User: A tryptophan on a helix, with alanine, threonine and several charged residues nearby, marks this site on a Prevotellaceae 2-amino-4-hydroxy-6-hydroxymethyldihydropteridine pyrophosphokinase. How does the nanobody meet it?

Target: MKSKRVKIVIALGSNVDQEAHIQKAKKWLEATFEDMTFGTSLWTEPIGLSSDKFLNTLGVGYTNVNMERTLLAIKNIERKCGRRVAGSRKGIIAVDIDLLLFDSERLHETDWNRGYVKNLLQQLGVSID

Starting nanobody: EVQLVESGGGVVQPGRSLRLSCAASGFTFSRFPMHWVRQAPGKGLEWIGNIASSGSTNYNPSLKSLVTISRDDSTNTLYLQMNSLRAEDTAIYYCARILLFIDDEPFFDYWGKGTLVTVSS

Computed backbone of the complex, before any changes:
């Protein structure tokens, strides 16, 4: 059995220099994963206290490696886009990149109920049962 | 079987331009991001840039004014155009499919044998 690609859904969010950080993350995700496409970017209010609004999007594509390597690659992209452990000052998020779906396995289950996620899944034609 | 075969290398004078090709087979080329990397004598791998399945390009900032990456999905061919070549551009040039950084280590799932470019007066 030659390697089969695995469908992934990835969420992106940023609350500082939002458009630039989202664009940089998209470029790295497109460089990493097969056939990545993204929905429109949507603004949301921060979950919590005083920060700027979040700019969010979802991407759909395919990974050619297992879940562990996929998660490690995503973590590395966050770092390349400016996410710093020491620089996480009171909720300043250069970019969060979260794996929401790997094949049929849902991750971050509570995020699936958010309105912007439902909107973008519909926009991208992702059928999740 | 995935195969990537680079060509177009050789000896070239400083200041000249050179176009490298990478012939791809064994996979649906149009669906994959493709990368160029190089390795100069005694040095580590240096990422040059990539072109996504969408056609969007991304370049190493130190090289972006000197290189252009393109792809022709109808012929499954990846290209690297290099301009104003200098002796420091002497290297083995590789094309690669998919670049991952895992624990800050670069990983390509497939790459070719490389093509040597020698810039010499």
């Amino acid at each position: 059995m030659k390697s089969k690609r695995v469908k992934i859904v990835i969420a992106l969010g940023s609350n500082v220099d939002q458009e630039a950080h989202i664009q940089k993350a998209k470029k790295w995700l497109e460089a990493t994963f097969e056939d990545m496409t993204f929905g429109t970017s949507l603004w949301t209010e921060p979950i919590g206290l005083s920060s700027d609004k979040f700019l969010n999007t979802l991407g759909v594509g395919y990974t050619n490696v297992n879940m562990e390597r996929t998660l490690l690659a995503i973590k590395n992209i966050e770092r390349k886009c400016g996410r710093r452990v020491a620089g996480s000052r009171k909720g300043i998020i250069a970019v969060d990149i979260d794996l929401l779906l790997f094949d049929s396995e849902r991750l971050h289950e509570t995020d699936w109920n958010r309105g912007y996620v439902k909107n973008l899944l519909q926009q991208l034609g992702v059928s999740i049962d | 079987e995935v195969q990537l075969v680079e060509s177009g290398g050789g000896v070239v004078q400083p200041g000249r331009s050179l176009r490298l090709s990478c012939a791809a087979s064994g996979f649906t080329f149009s669906r994959f991001p493709m990368h160029w990397v190089r390795q100069a004598p005694g040095k580590g791998l240096e990422w040059i840039g990539n072109i996504a399945s969408s056609g969007s390009t991304n370049y190493n900032p130190s090289l972006k004014s000197l290189v252009t990456i393109s792809r022709d999905d109808s012929t499954n061919t990846l290209y690297l155009q290099m301009n104003s070549l200098r002796a420091e551009d002497t290297a083995i040039y590789y094309c690669a499919r998919i670049l991952l950084f895992i624990d800050d280590e670069p990983f390509f799932d497939y790459w070719g044998k490389g093509t040597l470019v020698t810039v010499s007066s």

Model: All structures and outcomes here are computed predictions, untested by experiment. Numbering is sequential along each chain, with no antibody scheme.

That tryptophan is target Trp28, touched by the binder's framework Trp47 and CDR3 Phe101. CDR1 and CDR2 lie along target Glu30 to Asp35, while CDR3 reaches the helical stretch from Arg69 to Lys80. Each variant is made from the best design so far, the template, and compared with it. Replacements are always in the binder.

User: What does A52D/L100I/I102V do? Binder Ala52 rests on target Glu30, Leu100 on Thr32, Val65 and Ala73, and Ile102 on Arg69 and Leu72.

Model: It ranks far worse, and the nanobody has no reliable placement. Aspartate beside target Glu30 may cause charge repulsion, though its effect cannot be separated from the CDR3 replacements.

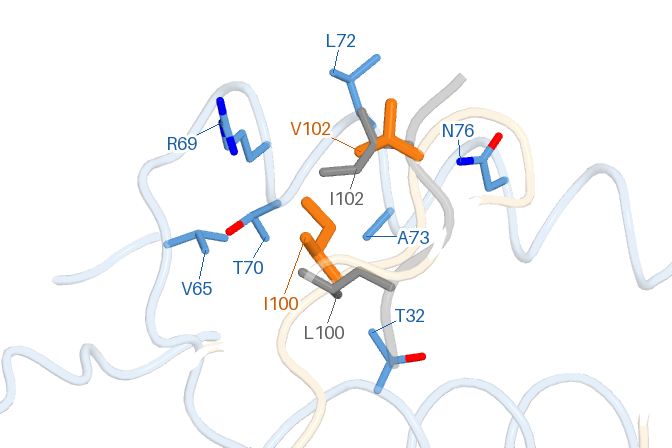
L100I and I102V near target Val65, Arg69, Leu72 and Ala73, with old side chains gray, new ones orange and target residues blue. Throughout, dashed lines are the polar contacts of just the one model drawn; the text counts only contacts that most of the models share.

User: And A52R/F101T/D103F? Binder Ala52 meets target Glu30, Phe101 touches Trp28, Asn76 and Lys80, and Asp103 has no steady partner.

Model: A large predicted loss, with no dependable pose. Arginine could complement target Glu30 but may be too bulky, and threonine offers Trp28 much less surface than a ring does.

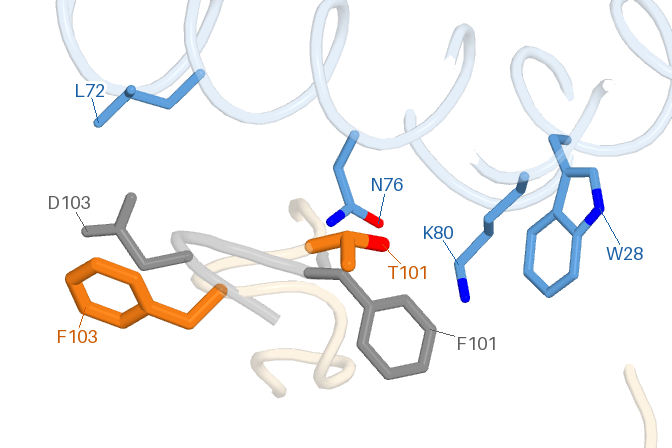
F101T and D103F laid onto the template's pose, near target Trp28, Leu72, Asn76 and Lys80.

User: What about R31Y/A52Y/S53Y? Binder Arg31 lies against target Glu34, near the like-charged Arg5, and shares a backbone hydrogen bond with Asp35. Ala52 touches Glu30, and Ser53 grazes Asp35.

Model: These are expected to hurt greatly, and the pose becomes uncertain. Acidic, basic and aromatic residues at binder position 52 all accompany losses, suggesting limited room, although none is tested alone.

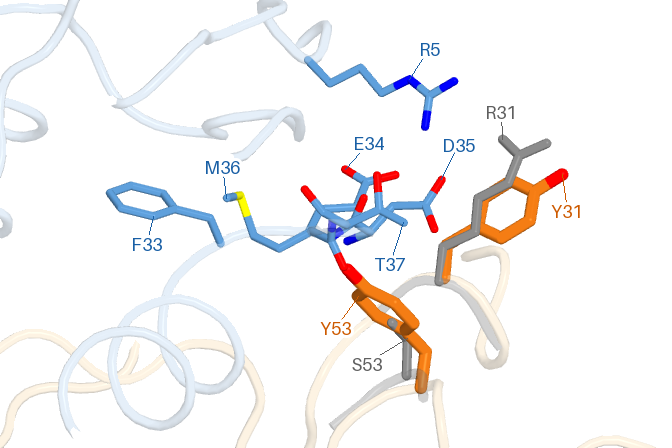
S53Y and R31Y laid onto the template's pose, near target Arg5, Glu34, Asp35 and Met36.

User: How does F32Y/L99F/F101P fare? Binder Phe32 leans on target Glu34, Leu99 makes a backbone hydrogen bond to Thr32, and Phe101 meets Trp28, Asn76 and Lys80.

Model: It ranks far worse, without a trustworthy complex. Proline removes an aromatic ring and restricts the backbone, which could distort CDR3.

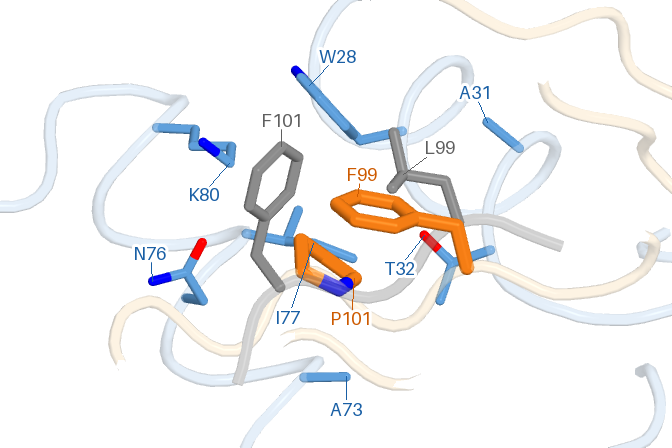
F101P and L99F near target Trp28, Thr32, Asn76 and Lys80.

User: Take F32L/N50S/F101W. Binder Phe32 contacts target Glu34, Asn50 contacts Ala31, and Phe101 lies against Trp28, Asn76 and Lys80.

Model: That is a predicted loss. Leu32 and Trp101 keep those partners, but Ser50 hardly reaches Ala31, and binder Arg31 loses its backbone bond to Asp35. Hydrogen bonds appear from binder Ser56, Thr57 and Asp104 to target Glu30, Lys27 and Asn76, respectively. The weakened contacts at Ala31 and Asp35 may outweigh them.

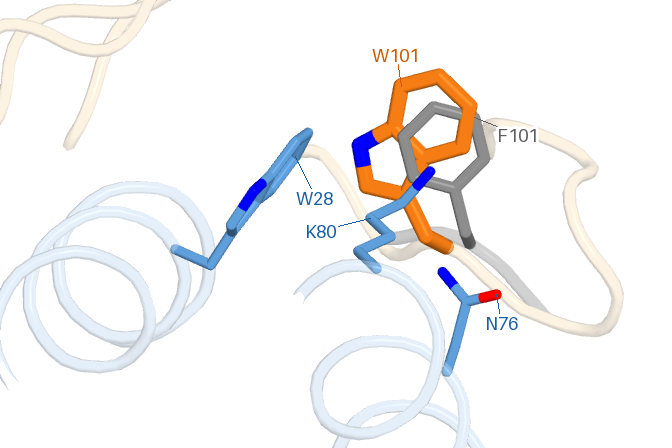
F101W beside target Trp28, Asn76 and Lys80.

User: What of F32Y/L99F/D104S? Binder Phe32 meets target Glu34 and Leu99 bonds to Thr32, while Asp104 hydrogen-bonds to Asn76 and forms a salt bridge with Arg79.

Model: The predicted loss is large, and no pose is convincing. Serine cannot make that salt bridge. F32Y/L99F also recurs from an earlier losing variant, so added bulk is another suspect.

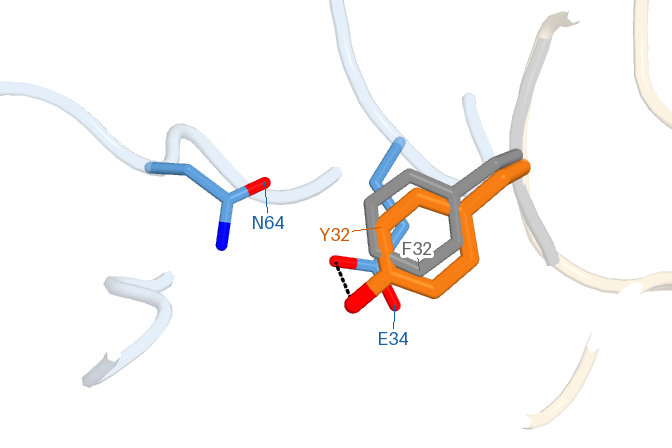
F32Y near target Glu34 and Asn64.

User: And R31K/F101V/F107Y? Binder Arg31 sits by target Arg5, Glu34 and Asp35, Phe101 touches Trp28, Asn76 and Lys80, and Phe107 skims Arg69.

Model: It ranks worse. Lys31 keeps the backbone bond to Asp35 and adds a salt bridge there, while Tyr107 still only skims Arg69. Val101 retains just Asn76, so lost packing against Trp28 and Lys80 is a likely cost.

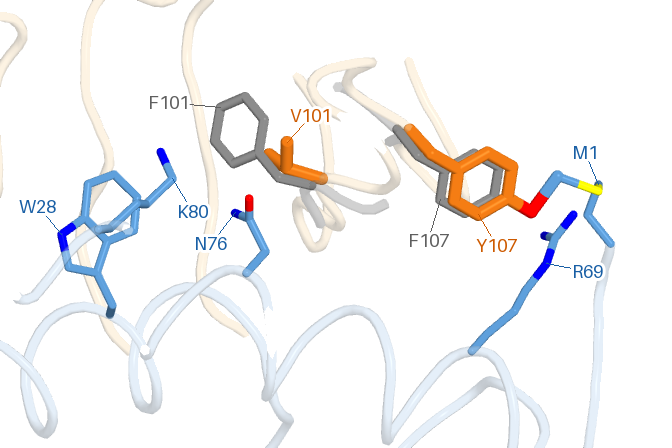
F101V and F107Y near target Trp28, Arg69, Asn76 and Lys80.

User: What happens with R31Y/S54H/I102M? Binder Arg31 contacts target Glu34 and Asp35, Ser54 brushes Glu30, and Ile102 rests on Arg69 and Leu72.

Model: It is expected to hurt badly. The placement is too uncertain for contacts to explain why, though both variants carrying R31Y lose heavily.

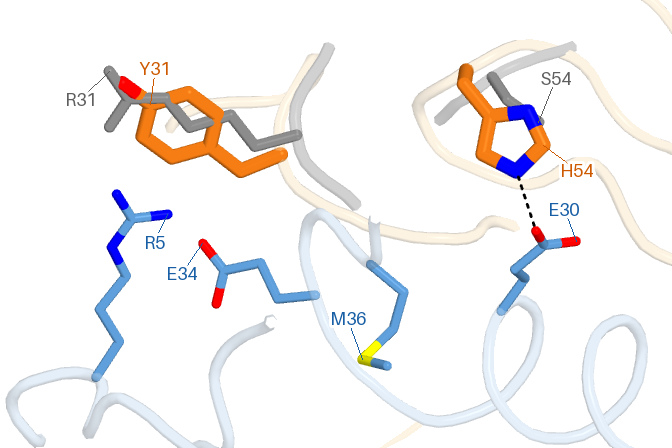
R31Y and S54H near target Arg5, Glu30, Glu34 and Met36.

User: Consider H35F/S54H/L100Q. Binder His35 touches target Ala31 and hydrogen-bonds to its backbone, Ser54 brushes Glu30, and Leu100 meets Thr32, Val65 and Ala73.

Model: This ranks far worse, with no settled pose. Phenylalanine cannot supply histidine's hydrogen bond, and glutamine brings a polar amide to a mostly nonpolar patch. Either could contribute.

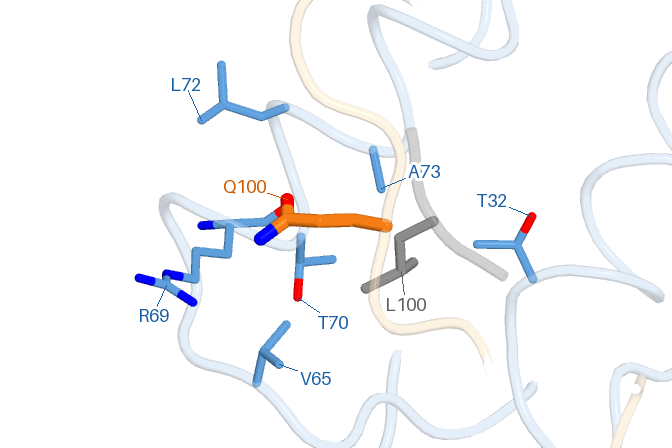
L100Q among target Thr32, Val65, Arg69 and Ala73.

User: How about S54I/I102L/F107V? Binder Ser54 and Phe107 only graze target Glu30 and Arg69, respectively, and Ile102 rests on Arg69 and Leu72.

Model: It brings a predicted gain and becomes the template. Ile54 packs against Glu30, Leu102 keeps only Leu72, and Val107 has no steady contact. Binder Ser56 now touches Lys27 and hydrogen-bonds to Glu30, and Arg31 packs against Asp35, though Phe101 loses Asn76 and Lys80. A closer CDR2 fit may explain the gain, since even glutamate has methylene groups for isoleucine to cover, but no replacement is isolated.

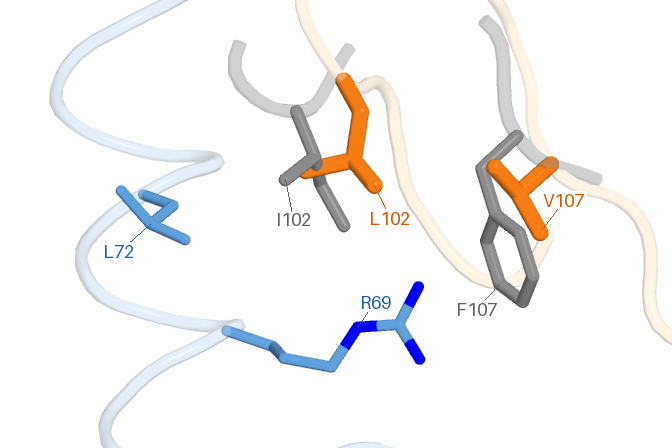
I102L and F107V near target Arg69 and Leu72.

User: From that template, what does S53G/N58T/L102H do? Binder Ser53 lightly touches target Asp35 and Met36. Asn58 lies against Lys27 and Trp28 and hydrogen-bonds to the Lys27 backbone, and Leu102 meets Leu72.

Model: It gives a large predicted loss and an unreliable pose. Threonine may be too short for asparagine's bond, histidine may suit Leu72 poorly, and glycine could loosen CDR2.

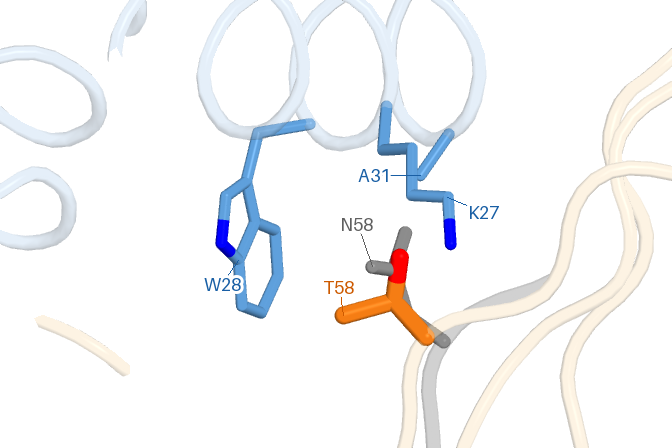
N58T near target Lys27, Trp28 and Ala31.

User: And L100I/F101W/L102I? In this template, binder Leu100 touches target Val65 and Arg69, Phe101 touches Trp28, and Leu102 touches Leu72.

Model: It ranks better and is carried forward as the template. Ile100 meets target Phe33, Val65 and Ala73. Trp101 spans Trp28 and Lys80 and makes a backbone hydrogen bond to Asn76, while the restored Ile102 covers Arg69, Leu72 and Ala73. Together they seem to fill the space between the helices more fully. L100I and F101W each appear in an earlier losing variant, so the accompanying residues probably matter.

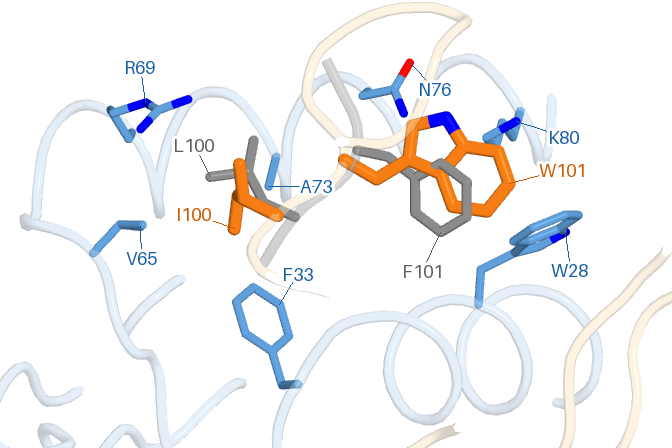
F101W and L100I among target Trp28, Phe33, Val65, Ala73, Asn76 and Lys80.

User: What about I98F/L99F/W101F? Binder Ile98 sits on target Thr32, Leu99 now on Asn64 and Val65, and Trp101 on Trp28 and Lys80.

Model: The set is expected to hurt greatly, and it leaves the pose in doubt. New rings at 98 and 99 may crowd the loop while the smaller ring at 101 covers less. Every variant with L99F loses, though always alongside other replacements.

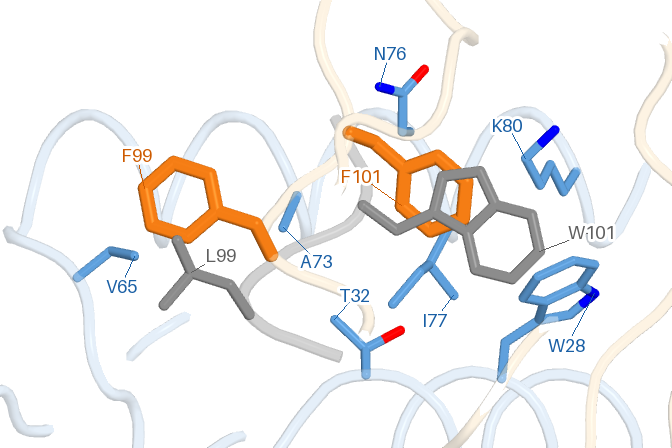
W101F and L99F near target Trp28, Thr32, Val65 and Lys80.

User: How does P33N/I102F/D103Q compare? Binder Pro33 lies against target Ala31 and Phe33, Ile102 covers Arg69, Leu72 and Ala73, and Asp103 just reaches Asn76.

Model: It ranks far worse, with no credible placement. Proline's compact ring may both shape CDR1 and fit the target, and phenylalanine may be too broad for position 102.

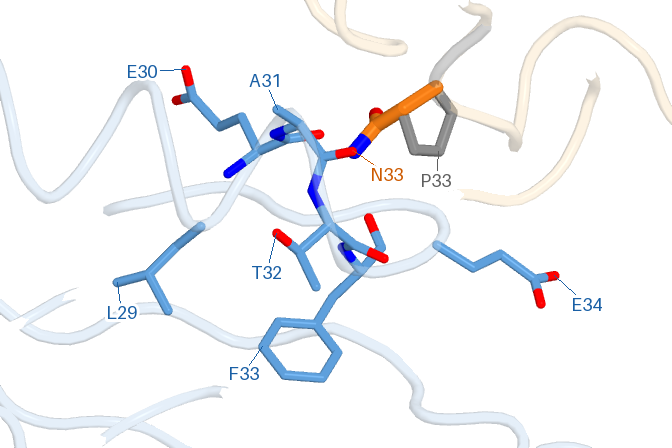
P33N laid onto the template's pose, near target Glu30, Ala31 and Phe33.

User: What follows from S56N/T57D/W101Q? Binder Ser56 touches target Lys27 and hydrogen-bonds to Glu30, and Thr57 has a backbone bond to Lys27. Trp101 contacts Trp28, Asn76 and Lys80.

Model: A large predicted loss. Asn56 and Asp57 preserve their predecessors' contacts, but Gln101 only grazes its neighbours. Binder His35 also stops packing against Ala31, and Asn58 against Trp28. Removal of the broad indole ring is the likeliest cause.

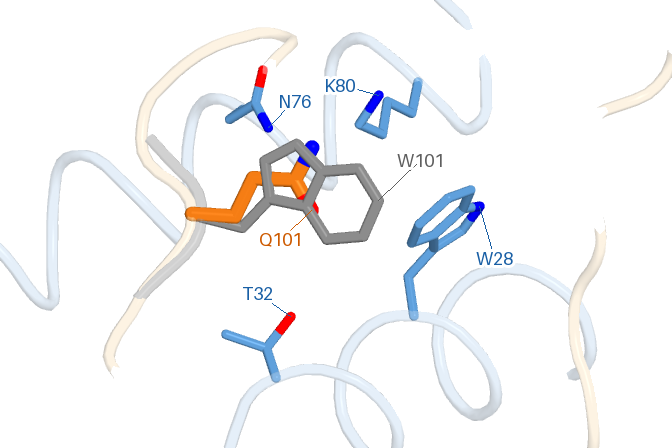
W101Q near target Trp28, Thr32, Asn76 and Lys80.

User: And F32Y/I54S/I102F? Binder Phe32 rests on target Glu34, Ile54 on Glu30, and Ile102 on Arg69, Leu72 and Ala73.

Model: It ranks far worse, even though Tyr32 and Ser54 add hydrogen bonds to Glu34 and Glu30. Phe102 misses Ala73, binder Trp101 loses its bond to Asn76, and Asn58 comes away from Trp28. Surface hydrogen bonds compete with water and probably cannot repay the disturbed packing.

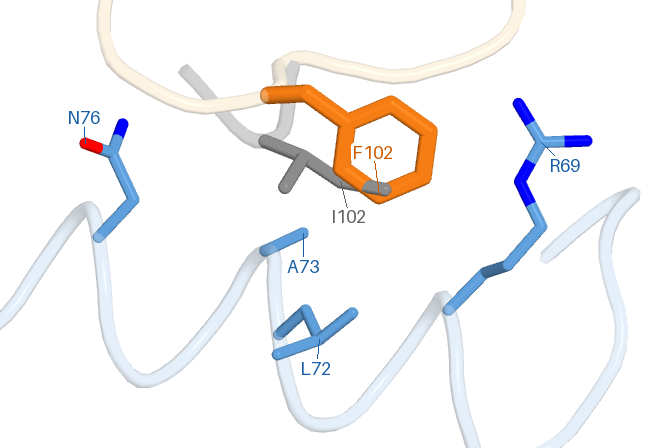
I102F beside target Arg69, Leu72, Ala73 and Asn76.

User: What does P33A/W101F/V107F do? Binder Pro33 meets target Ala31 and Phe33, Trp101 contacts Trp28, Asn76 and Lys80, and Val107 now brushes Arg69.

Model: It is expected to hurt substantially, and no pose can be trusted. Smaller side chains at 33 and 101 may weaken CDR1 and CDR3 packing together, but restoring Phe107 could also contribute.

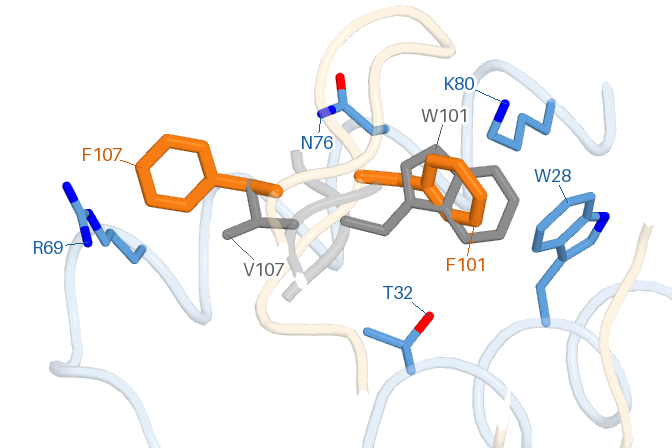
W101F and V107F near target Trp28, Arg69, Asn76 and Lys80.

User: Which design ranks best overall?

Model: The template carrying S54I/L100I/F101W/F107V, with position 102 back at its original isoleucine. It ranks far better than the start, and its interface is predicted with confidence.

Its sequence: EVQLVESGGGVVQPGRSLRLSCAASGFTFSRFPMHWVRQAPGKGLEWIGNIASIGSTNYNPSLKSLVTISRDDSTNTLYLQMNSLRAEDTAIYYCARILIWIDDEPVFDYWGKGTLVTVSS

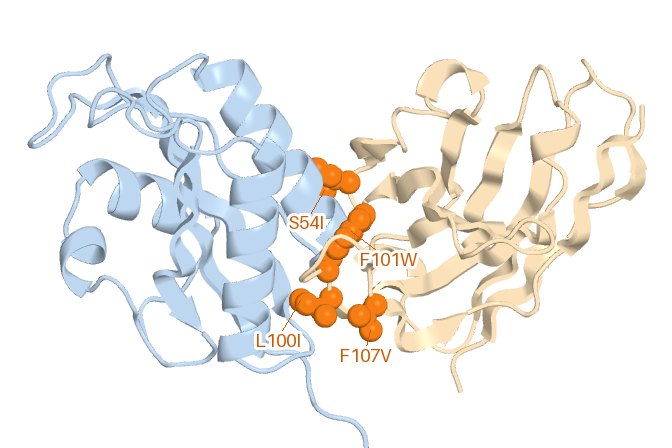
The whole final complex, with the target pale blue, the binder pale orange and side chains that differ from the start as orange spheres.

User: So what does this target want from a binder?

Model: The predictions favor a closely fitted, hydrophobic CDR3. That means tryptophan at binder position 101, spanning target Trp28 and Lys80, flanked by isoleucines at 100 and 102 that cover Phe33, Val65, Arg69, Leu72 and Ala73. Binder Ile98 and Leu99 stay aliphatic.

In CDR2, they favor small Ala52 and nonpolar Ile54 against target Glu30, Asn50 against Ala31, and hydrogen bonds from Ser56 to Glu30 and from Thr57 and Asn58 to Lys27. CDR1 keeps Pro33 and His35 on target Ala31, Phe32 on Glu34, and the backbone bond from Arg31 to Asp35. Framework Trp47 remains against target Trp28.

They disfavor larger residues at binder position 52, rings at 98, 99 or 102, small or polar residues at 101, and trading packing for surface hydrogen bonds. Because the replacements always come in groups, each of these preferences is an inference from combinations.